Side-chain replacements in a minibinder against a SKP1-like protein

The target was a SKP1-like protein from Mesangiospermae.

Target sequence: MSSTRKITLKSSDGETFEIDEVVAMESQTIKHVIEAGCVDDAGIPLLQVTRNILAKVIEYCKKHVEATSSEEKPSEDALNAWDTEFLKVDPYTLMKLTLAANYLNIKNLYDLTCKTIADMMKNKPPEEIRETFNIVNDYTPEEEAEVRQEHYQAFQWL

Starting binder sequence: MSLREKARRVVAEAIRRRRRRRGESDEALLKLFDRIYDFMEKEIEESDDSESEKEAAILDMAYQIIEFYLYL

The two are predicted to dock like this:
């Protein structure tokens, strides 16, 4: 009946995931690896995606493959509601999903997460944005001063 | 030079300066900047604000994006 070929993906931290090939094909990056015949029992290593983020990416892809095979209109409304709930995550996870979607070339996920980030930034001061995204400053005071000086210089070009 | 191009150059310079901490390529971060900017620019461009107010809003968005990247 339907294809059940399985593709094994391996996260950067060593977790393996076995998924249907059609789900894996939602990623253009993985699709190219499959089409090149570079898949074996060891699976496709995804060196820039941790297990928790890969699990969420797979969840998104599974849902959207399922919805694509459905022709019911309530399914489309349910899919939009699902996407909204799916992205009710902490800002760090949202950023990691965005970067993973780019790495894996999953355009609809990438656009959805980028729009969500943009919506969060609208009409907010920088300190509120930092609190919303729980951003941790890992620069030394000297490095931060250097970056801020270059930041000011770049704006003065205008 | 357009406001996007000016903001893009500022963001590109900020990305280049933190190469020690990169988890992503400069290309990937600039692609992300462009896509975020796309969503924000449409709303500002269609507002009733003056051109000067639109320019200020676009530069403020660039500043917010840079602040975001400094802590990523």
């Amino acid at each position: 009946m339907s294809s059940t070929r399985k593709i094994t993906l391996k996260s950067s931290d060593g977790e393996t995931f076995e998924i249907d090939e059609v789900v894996a094909m939602e990623s253009q990056t993985i699709k190219h690896v499959i089409e090149a015949g570079c898949v074996d029992d060891a699976g496709i290593p995804l060196l820039q995606v941790t297990r928790n983020i890969l699990a969420k990416v797979i969840e998104y892809c599974k849902k959207h493959v399922e919805a694509t095979s459905s022709e019911e209109k309530p399914s489309e409304d349910a899919l939009n509601a699902w996407d909204t709930e799916f992205l009710k995550v902490d800002p760090y996870t949202l950023m990691k999903l965005t970067l993973a979607a780019n790495y894996l070339n999953i355009k609809n996920l990438y656009d959805l997460t980028c729009k969500t980030i943009a919506d969060m930034m609208k009409n907010k001061p920088p300190e509120e944005i930092r609190e919303t995204f729980n951003i941790v400053n890992d620069y030394t005071p000297e490095e931060e001063a250097e970056v801020r000086q270059e930041h000011y210089q770049a704006f003065q070009w205008l | 030079m357009s406001l996007r191009e000016k903001a893009r150059r500022v963001v590109a310079e900020a990305i280049r300066r933190r190469r020690r901490r990169r988890g992503e390529s400069d290309e990937a971060l600039l692609k992300l900047f462009d896509r975020i900017y796309d969503f924000m620019e449409k709303e500002i461009e269609e507002s009733d604000d003056s051109e000067s107010e639109k320019e200020a809003a676009i530069l403020d968005m660039a500043y917010q994006i840079i602040e975001f990247y400094l802590y990523l």

All structures and binding changes described here were computational predictions, not experimental observations.

The first variant, p.Val10Leu + p.Phe39His + p.Leu72Asn, was expected to be a weaker binder than the start. Originally, Val10 lay against target His151, Ala154 and Phe155, Phe39 against target Cys114 and Lys115, and Leu72 against target Met95 and Leu99. The variant could not be placed reliably on the target. Making two hydrophobic contact residues polar may have hurt, but no single replacement could be blamed.

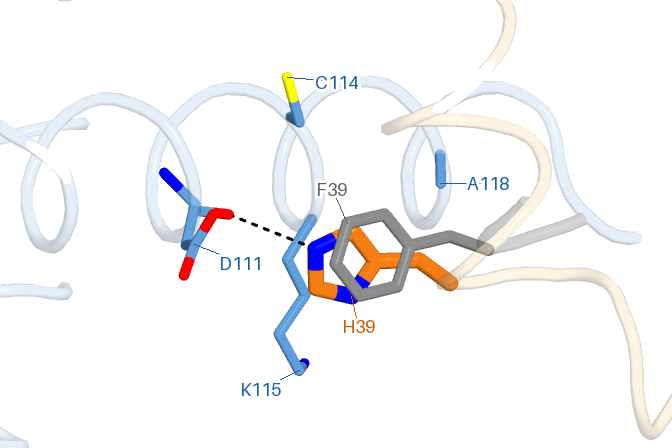
The p.Phe39His site, with the old side chain in gray, the new one in orange, and target Asp111, Cys114, Lys115 and Ala118 in blue. Dashes in these pictures mark polar contacts in a single prediction; only those that persist from model to model count as bonds in the text.

The combination p.Val10His + p.Phe39Trp + p.Glu43Tyr was predicted to be deleterious. It removed the salt bridge from binder Glu43 to target Lys122, put a polar ring at the largely hydrophobic Val10 site and enlarged residue 39. Any of these could have mattered, and no dependable complex was available to distinguish them.

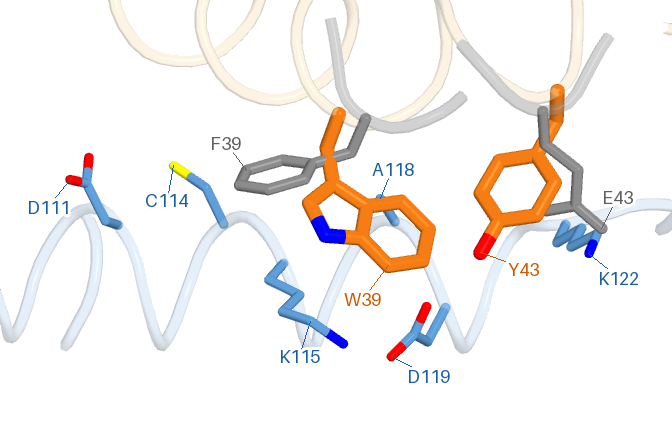
The replacements p.Phe39Trp + p.Glu43Tyr beside target Cys114, Lys115, Asp119 and Lys122.

With p.Arg17Glu alone, a weaker binder was expected. Arg17, in the binder's first helix, had formed a salt bridge with target Glu150. The new binding geometry was uncertain, but reversing the charge probably turned attraction into repulsion at this acidic patch.

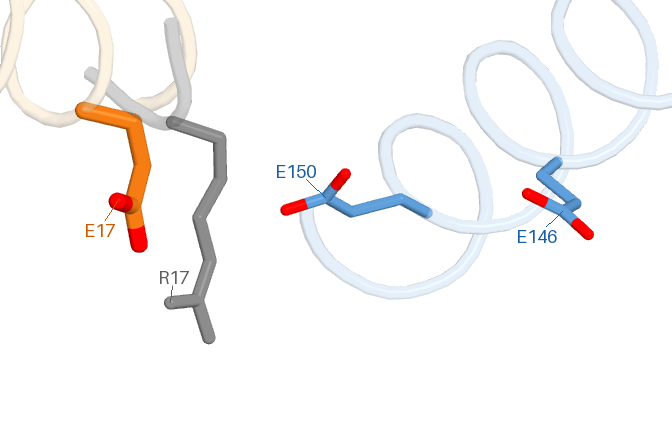
The p.Arg17Glu site with target Glu146 and Glu150.

The variant p.Leu29Asp + p.Met40Lys + p.Asp60Ile was expected to be a much stronger binder and became the working design. In the second helix, Met40 had rested on target Ala118 and Met121, whereas Lys40 touched only Ala118 and hydrogen-bonded to its backbone. Binder positions 29 and 60 had no lasting target contact before or after. The first helix gained contacts with target Trp157 and Leu158, while some packing elsewhere was lost. These shifts did not reveal which replacement produced the gain.

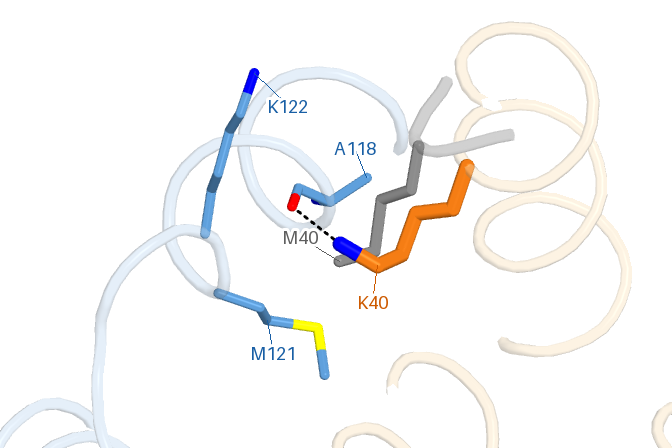
The p.Met40Lys site with target Ala118, Met121 and Lys122.

On this background, p.Arg21Lys + p.Lys40Glu + p.Tyr71Ser was predicted to be strongly deleterious. Tyr71, in the binder's third helix, had nestled among target Arg130, Ile135, Asn137 and Tyr139 and hydrogen-bonded to target Glu144 and Arg148. Serine is too small to fill that space, a plausible reason why no convincing complex emerged. However, Arg21, which had paired with target Glu146 and Glu150, changed too, as did the charge at position 40.

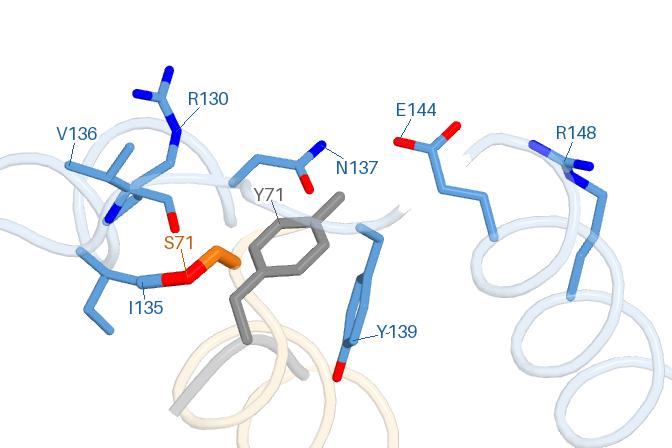
The p.Tyr71Ser site among target Arg130, Ile135, Tyr139, Glu144 and Arg148.

A much weaker binder was expected from p.Phe68Tyr. Binder Phe68 had occupied a hydrophobic pocket formed by target Met95, Met121, Ile129, Phe133 and Ile135. Tyrosine adds only a hydroxyl, yet the variant had no reliable bound position. The pocket probably lacked either the room or a hydrogen-bond partner for that group.

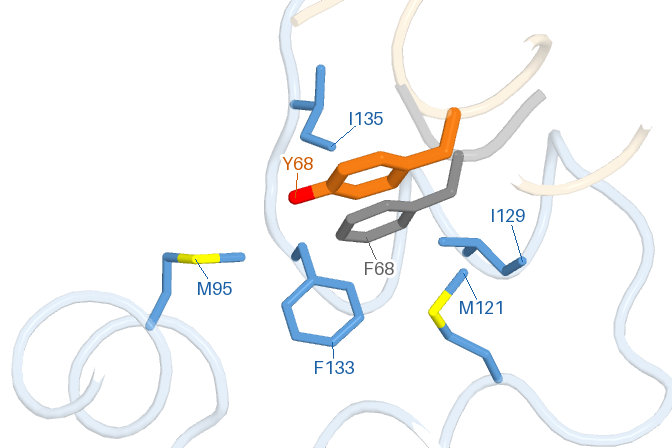
The p.Phe68Tyr site among target Met95, Met121, Ile129, Phe133 and Ile135.

The replacement p.Glu67Trp was predicted to be highly deleterious. From the third helix, Glu67 had formed salt bridges with target Arg130 and Arg148 and touched target Pro126. Where the tryptophan would sit was unresolved, but a bulky neutral ring could not supply the charge pairing and may also have crowded the site.

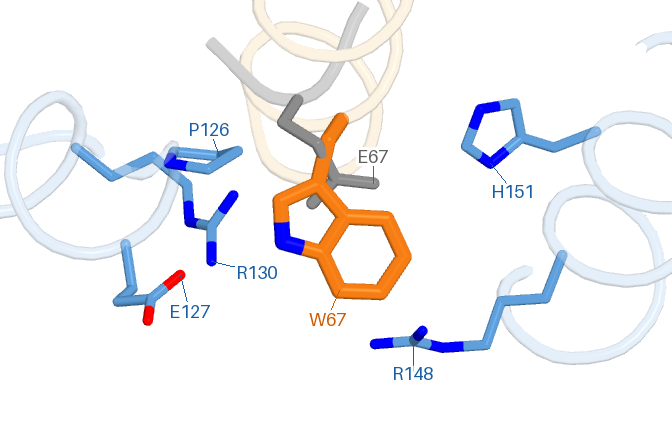
The p.Glu67Trp site with target Pro126, Arg130, Arg148 and His151.

Together, p.Ile66Ser + p.Phe68Tyr + p.Tyr71Gln were expected to give a far weaker binder. Ile66 had leaned on target His151 and Phe155, so the variant stripped nonpolar surface there while altering both aromatic anchors at 68 and 71. No trustworthy complex resulted. Since p.Phe68Tyr had been damaging alone, the cost of the other two replacements remained unknown.

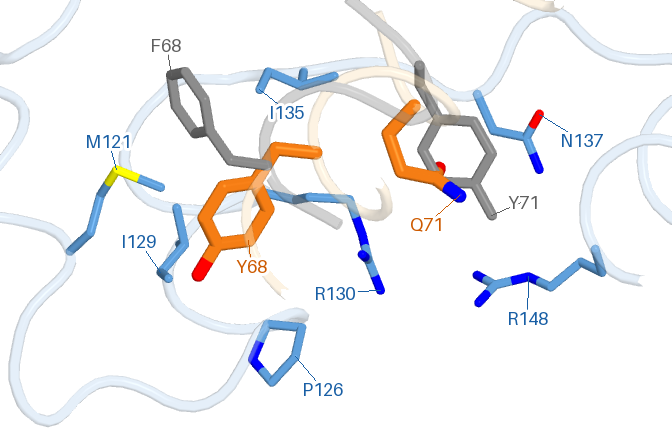
The replacements p.Tyr71Gln + p.Phe68Tyr, overlaid on the earlier design's pose, with target Met121, Ile129, Arg130, Ile135 and Arg148.

The replacement p.Tyr69Phe was predicted to be beneficial and entered the working design. Neither ring at this third-helix position touched the target consistently. Elsewhere, binder Arg17 gained a salt bridge to target Glu146 and binder Tyr63 met target His151, while some first-helix packing disappeared. The effect was presumably indirect, perhaps through better packing within the binder.

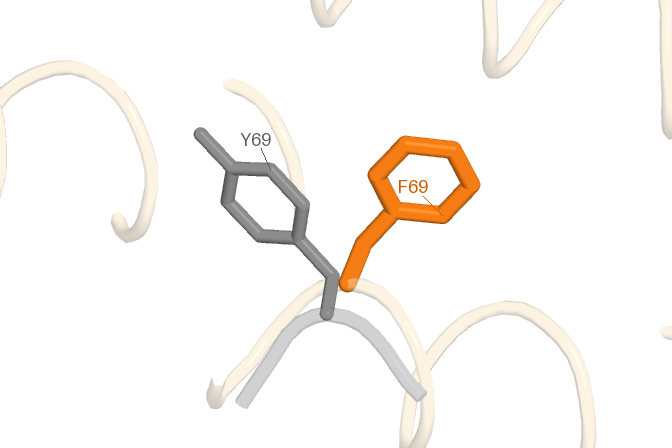
The p.Tyr69Phe site, with no target residue near enough to be drawn.

The pair p.Glu13Arg + p.Phe39His was expected to make a weaker binder. Glu13 had sat near the like charge of target Glu150, and Arg13 turned this into a salt bridge. His39 kept the phenylalanine's contacts with target Cys114 and Lys115 but traded packing against target Asp111 for a hydrogen bond to its backbone. The new polar interactions apparently did not repay the loss of the hydrophobic ring.

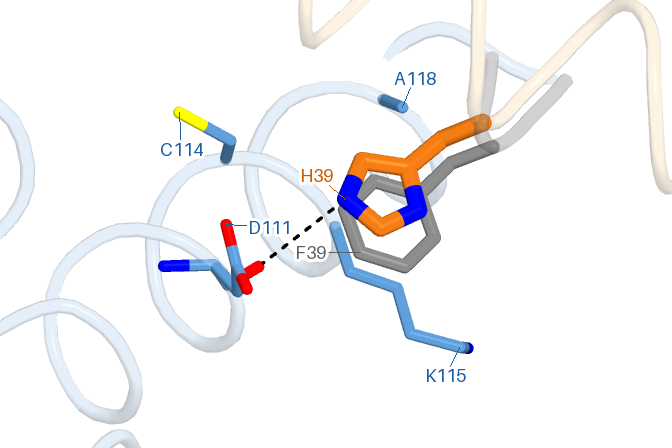
The p.Phe39His site with target Asp111, Cys114, Lys115 and Ala118.

For p.Phe39Tyr + p.Lys40Val, the predicted effect was strongly deleterious. These neighboring binder residues had covered a target helix from Asp111 to Ala118, and the variant found no well-defined placement. Valine cannot make lysine's side-chain hydrogen bond and is less suited to helices, which may have compounded any cost of the new hydroxyl.

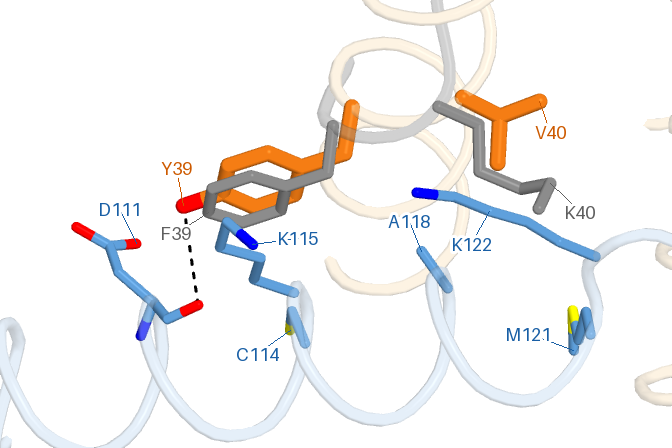
The replacements p.Phe39Tyr + p.Lys40Val beside target Asp111, Cys114, Lys115, Ala118 and Met121.

The variant p.Arg17Glu + p.Glu67Asn + p.Leu70Tyr was expected to be a much weaker binder. It removed the salt bridges from Arg17 to target Glu146 and Glu150 and from Glu67 to target Arg130. It also enlarged residue 70, which had fitted against target Val147 and His151. The new contacts could not be established, so lost charge pairing was a likely but unisolated cause.

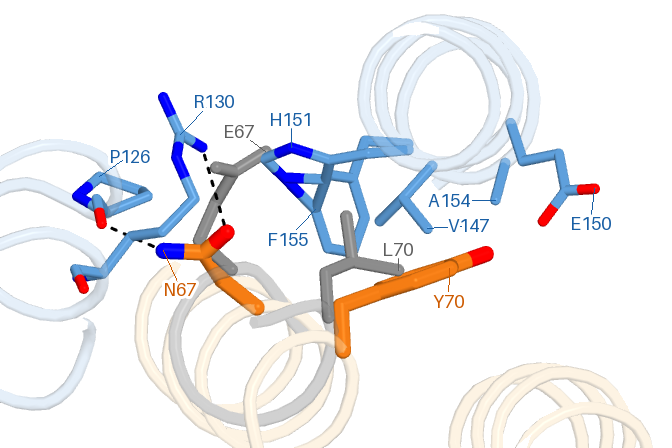
The replacements p.Glu67Asn + p.Leu70Tyr with target Pro126, Arg130, Val147 and His151.

By itself, p.Phe39His was predicted to be strongly deleterious. The histidine still touched target Cys114 and Lys115 but no longer Asp111, and binder Lys40 lost its hydrogen bond to target Ala118. This isolated the preference for phenylalanine and suggested that Arg13 had softened the loss when the two replacements were combined.

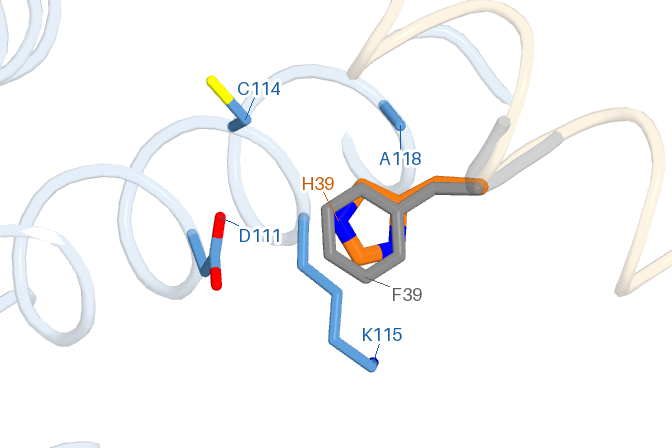
The single replacement p.Phe39His beside target Asp111, Cys114, Lys115 and Ala118.

A far weaker binder was expected from p.Arg21Leu + p.Arg35Met. In the working design, Arg21 paired with target Asp138, while Arg35 paired with target Asp111 and lay along target Tyr110 and Cys114. The variant's docking was uncertain. Losing both salt bridges probably outweighed any relief of the repulsion between Arg35 and target Lys107.

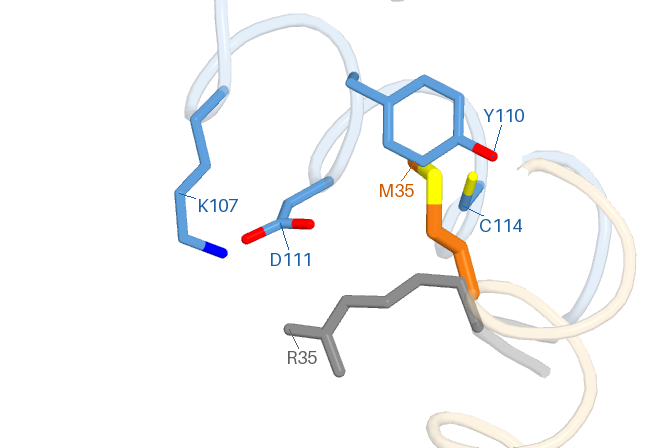
The replacement p.Arg35Met, overlaid on the earlier design's pose, with target Lys107, Tyr110, Asp111 and Cys114.

The single replacement p.Phe39Tyr was predicted to be deleterious. The ring stayed on target Lys115 but left Asp111 and Cys114 for Ala118 and Asp119, hydrogen-bonding to the latter. The added bond seemed to be worth less than phenylalanine's original packing.

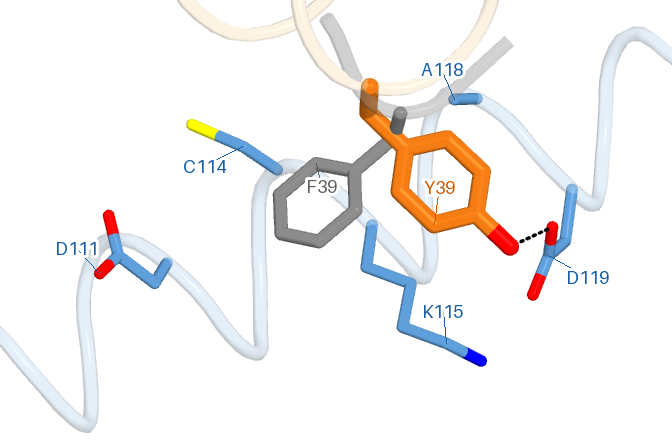
The p.Phe39Tyr site with target Asp111, Cys114, Lys115, Ala118 and Asp119.

With p.Ala56Glu + p.Tyr63Leu, a stronger binder was expected, and both third-helix replacements were carried forward. Leu63 kept the tyrosine's contacts with target Pro126 and Phe155 but not His151, and position 56 made no persistent contact in either form. Binder Leu3 gained packing on target Leu158, and binder Val10 on target Ala154 and Phe155. The smaller leucine may have let the target's C-terminal end settle closer, although its effect was not separated from that of Glu56.

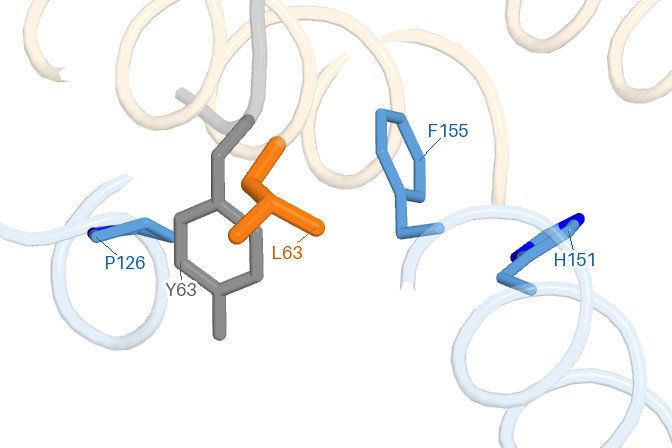
The p.Tyr63Leu site with target Pro126, His151 and Phe155.

The reversion p.Lys40Met was predicted to be beneficial and joined the working design. Lys40 had by then only packed against target Ala118, whereas methionine also reached target Met121, consistent with a preference for a long nonpolar side chain. The earlier large gain therefore more likely came from p.Leu29Asp, p.Asp60Ile or both, though the background had since changed.

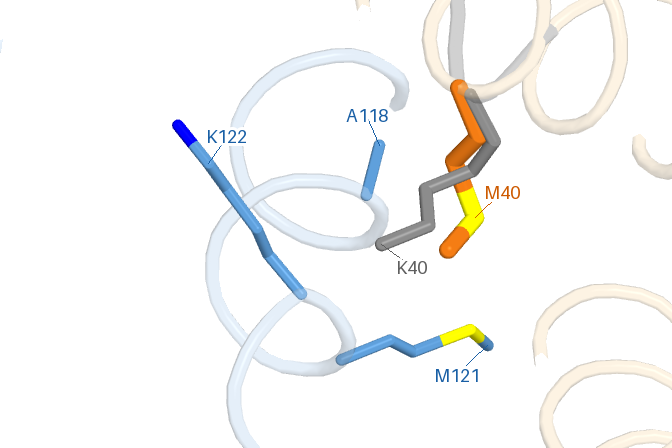
The p.Lys40Met site with target Ala118, Met121 and Lys122.

The variant p.Arg17Pro was expected to be a weaker binder. Arg17 had only grazed target Glu150 and His151 at this stage, and proline made no stable contact. Nearby, binder Arg18 and Arg21 lost their salt bridges to target Asp138 and Glu150, respectively. Proline lacks a backbone amide hydrogen and probably distorted the helix presenting those arginines.

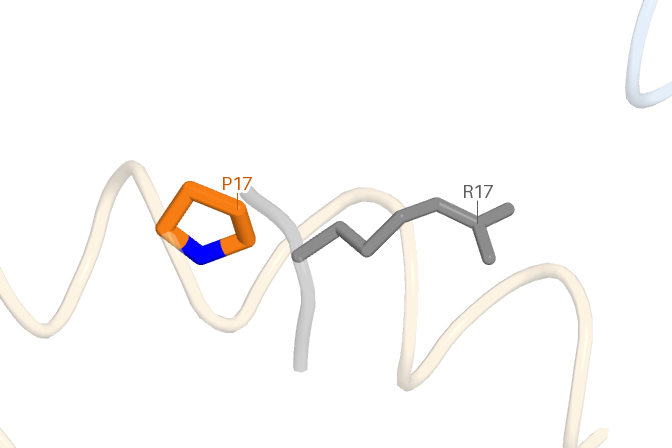
The p.Arg17Pro site, with the old binder overlaid on the new pose and no target residue near enough to be drawn.

The best design overall carried p.Leu29Asp + p.Ala56Glu + p.Asp60Ile + p.Tyr63Leu + p.Tyr69Phe. It had a confidently modelled interface and was expected to be a much stronger binder than the start.

Final binder sequence: MSLREKARRVVAEAIRRRRRRRGESDEADLKLFDRIYDFMEKEIEESDDSESEKEEAILIMALQIIEFFLYL

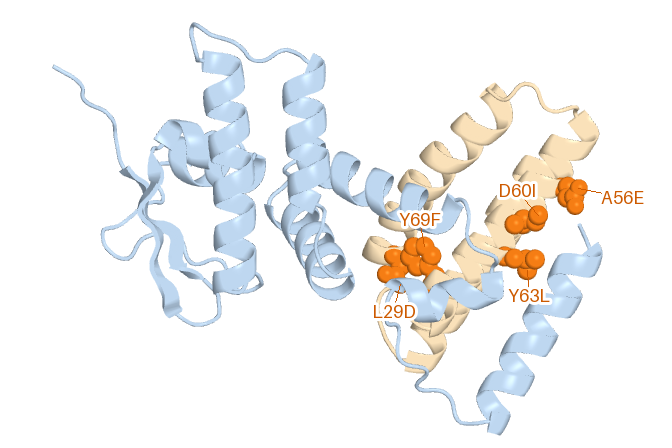
The whole final complex, with the target in pale blue, the binder in pale orange and side chains differing from the start as orange spheres.

For this target, the predictions favored hydrophobic contacts bordered by complementary charges. On the binder's third helix, Phe68 filled the nonpolar pocket and Glu67 paired with target Arg130 and Arg148. Ile66, Leu70 and Tyr71 extended that surface, though they were varied only in combinations. The second helix did best with phenylalanine at 39 and methionine at 40. Binder Val10 and Leu63 covered the target's hydrophobic C-terminal end, while arginines at 18, 21, 22 and 35 met acidic target residues. Four of the five retained replacements made no steady target contact, so positions outside the interface also merited attention.

The predictions disfavored a hydroxyl on the binder's ring at 39 or 68, histidine at 39, tryptophan in place of the acid at 67, and glutamate or proline at 17. They also argued against giving up well-fitted hydrophobic packing merely to gain a hydrogen bond.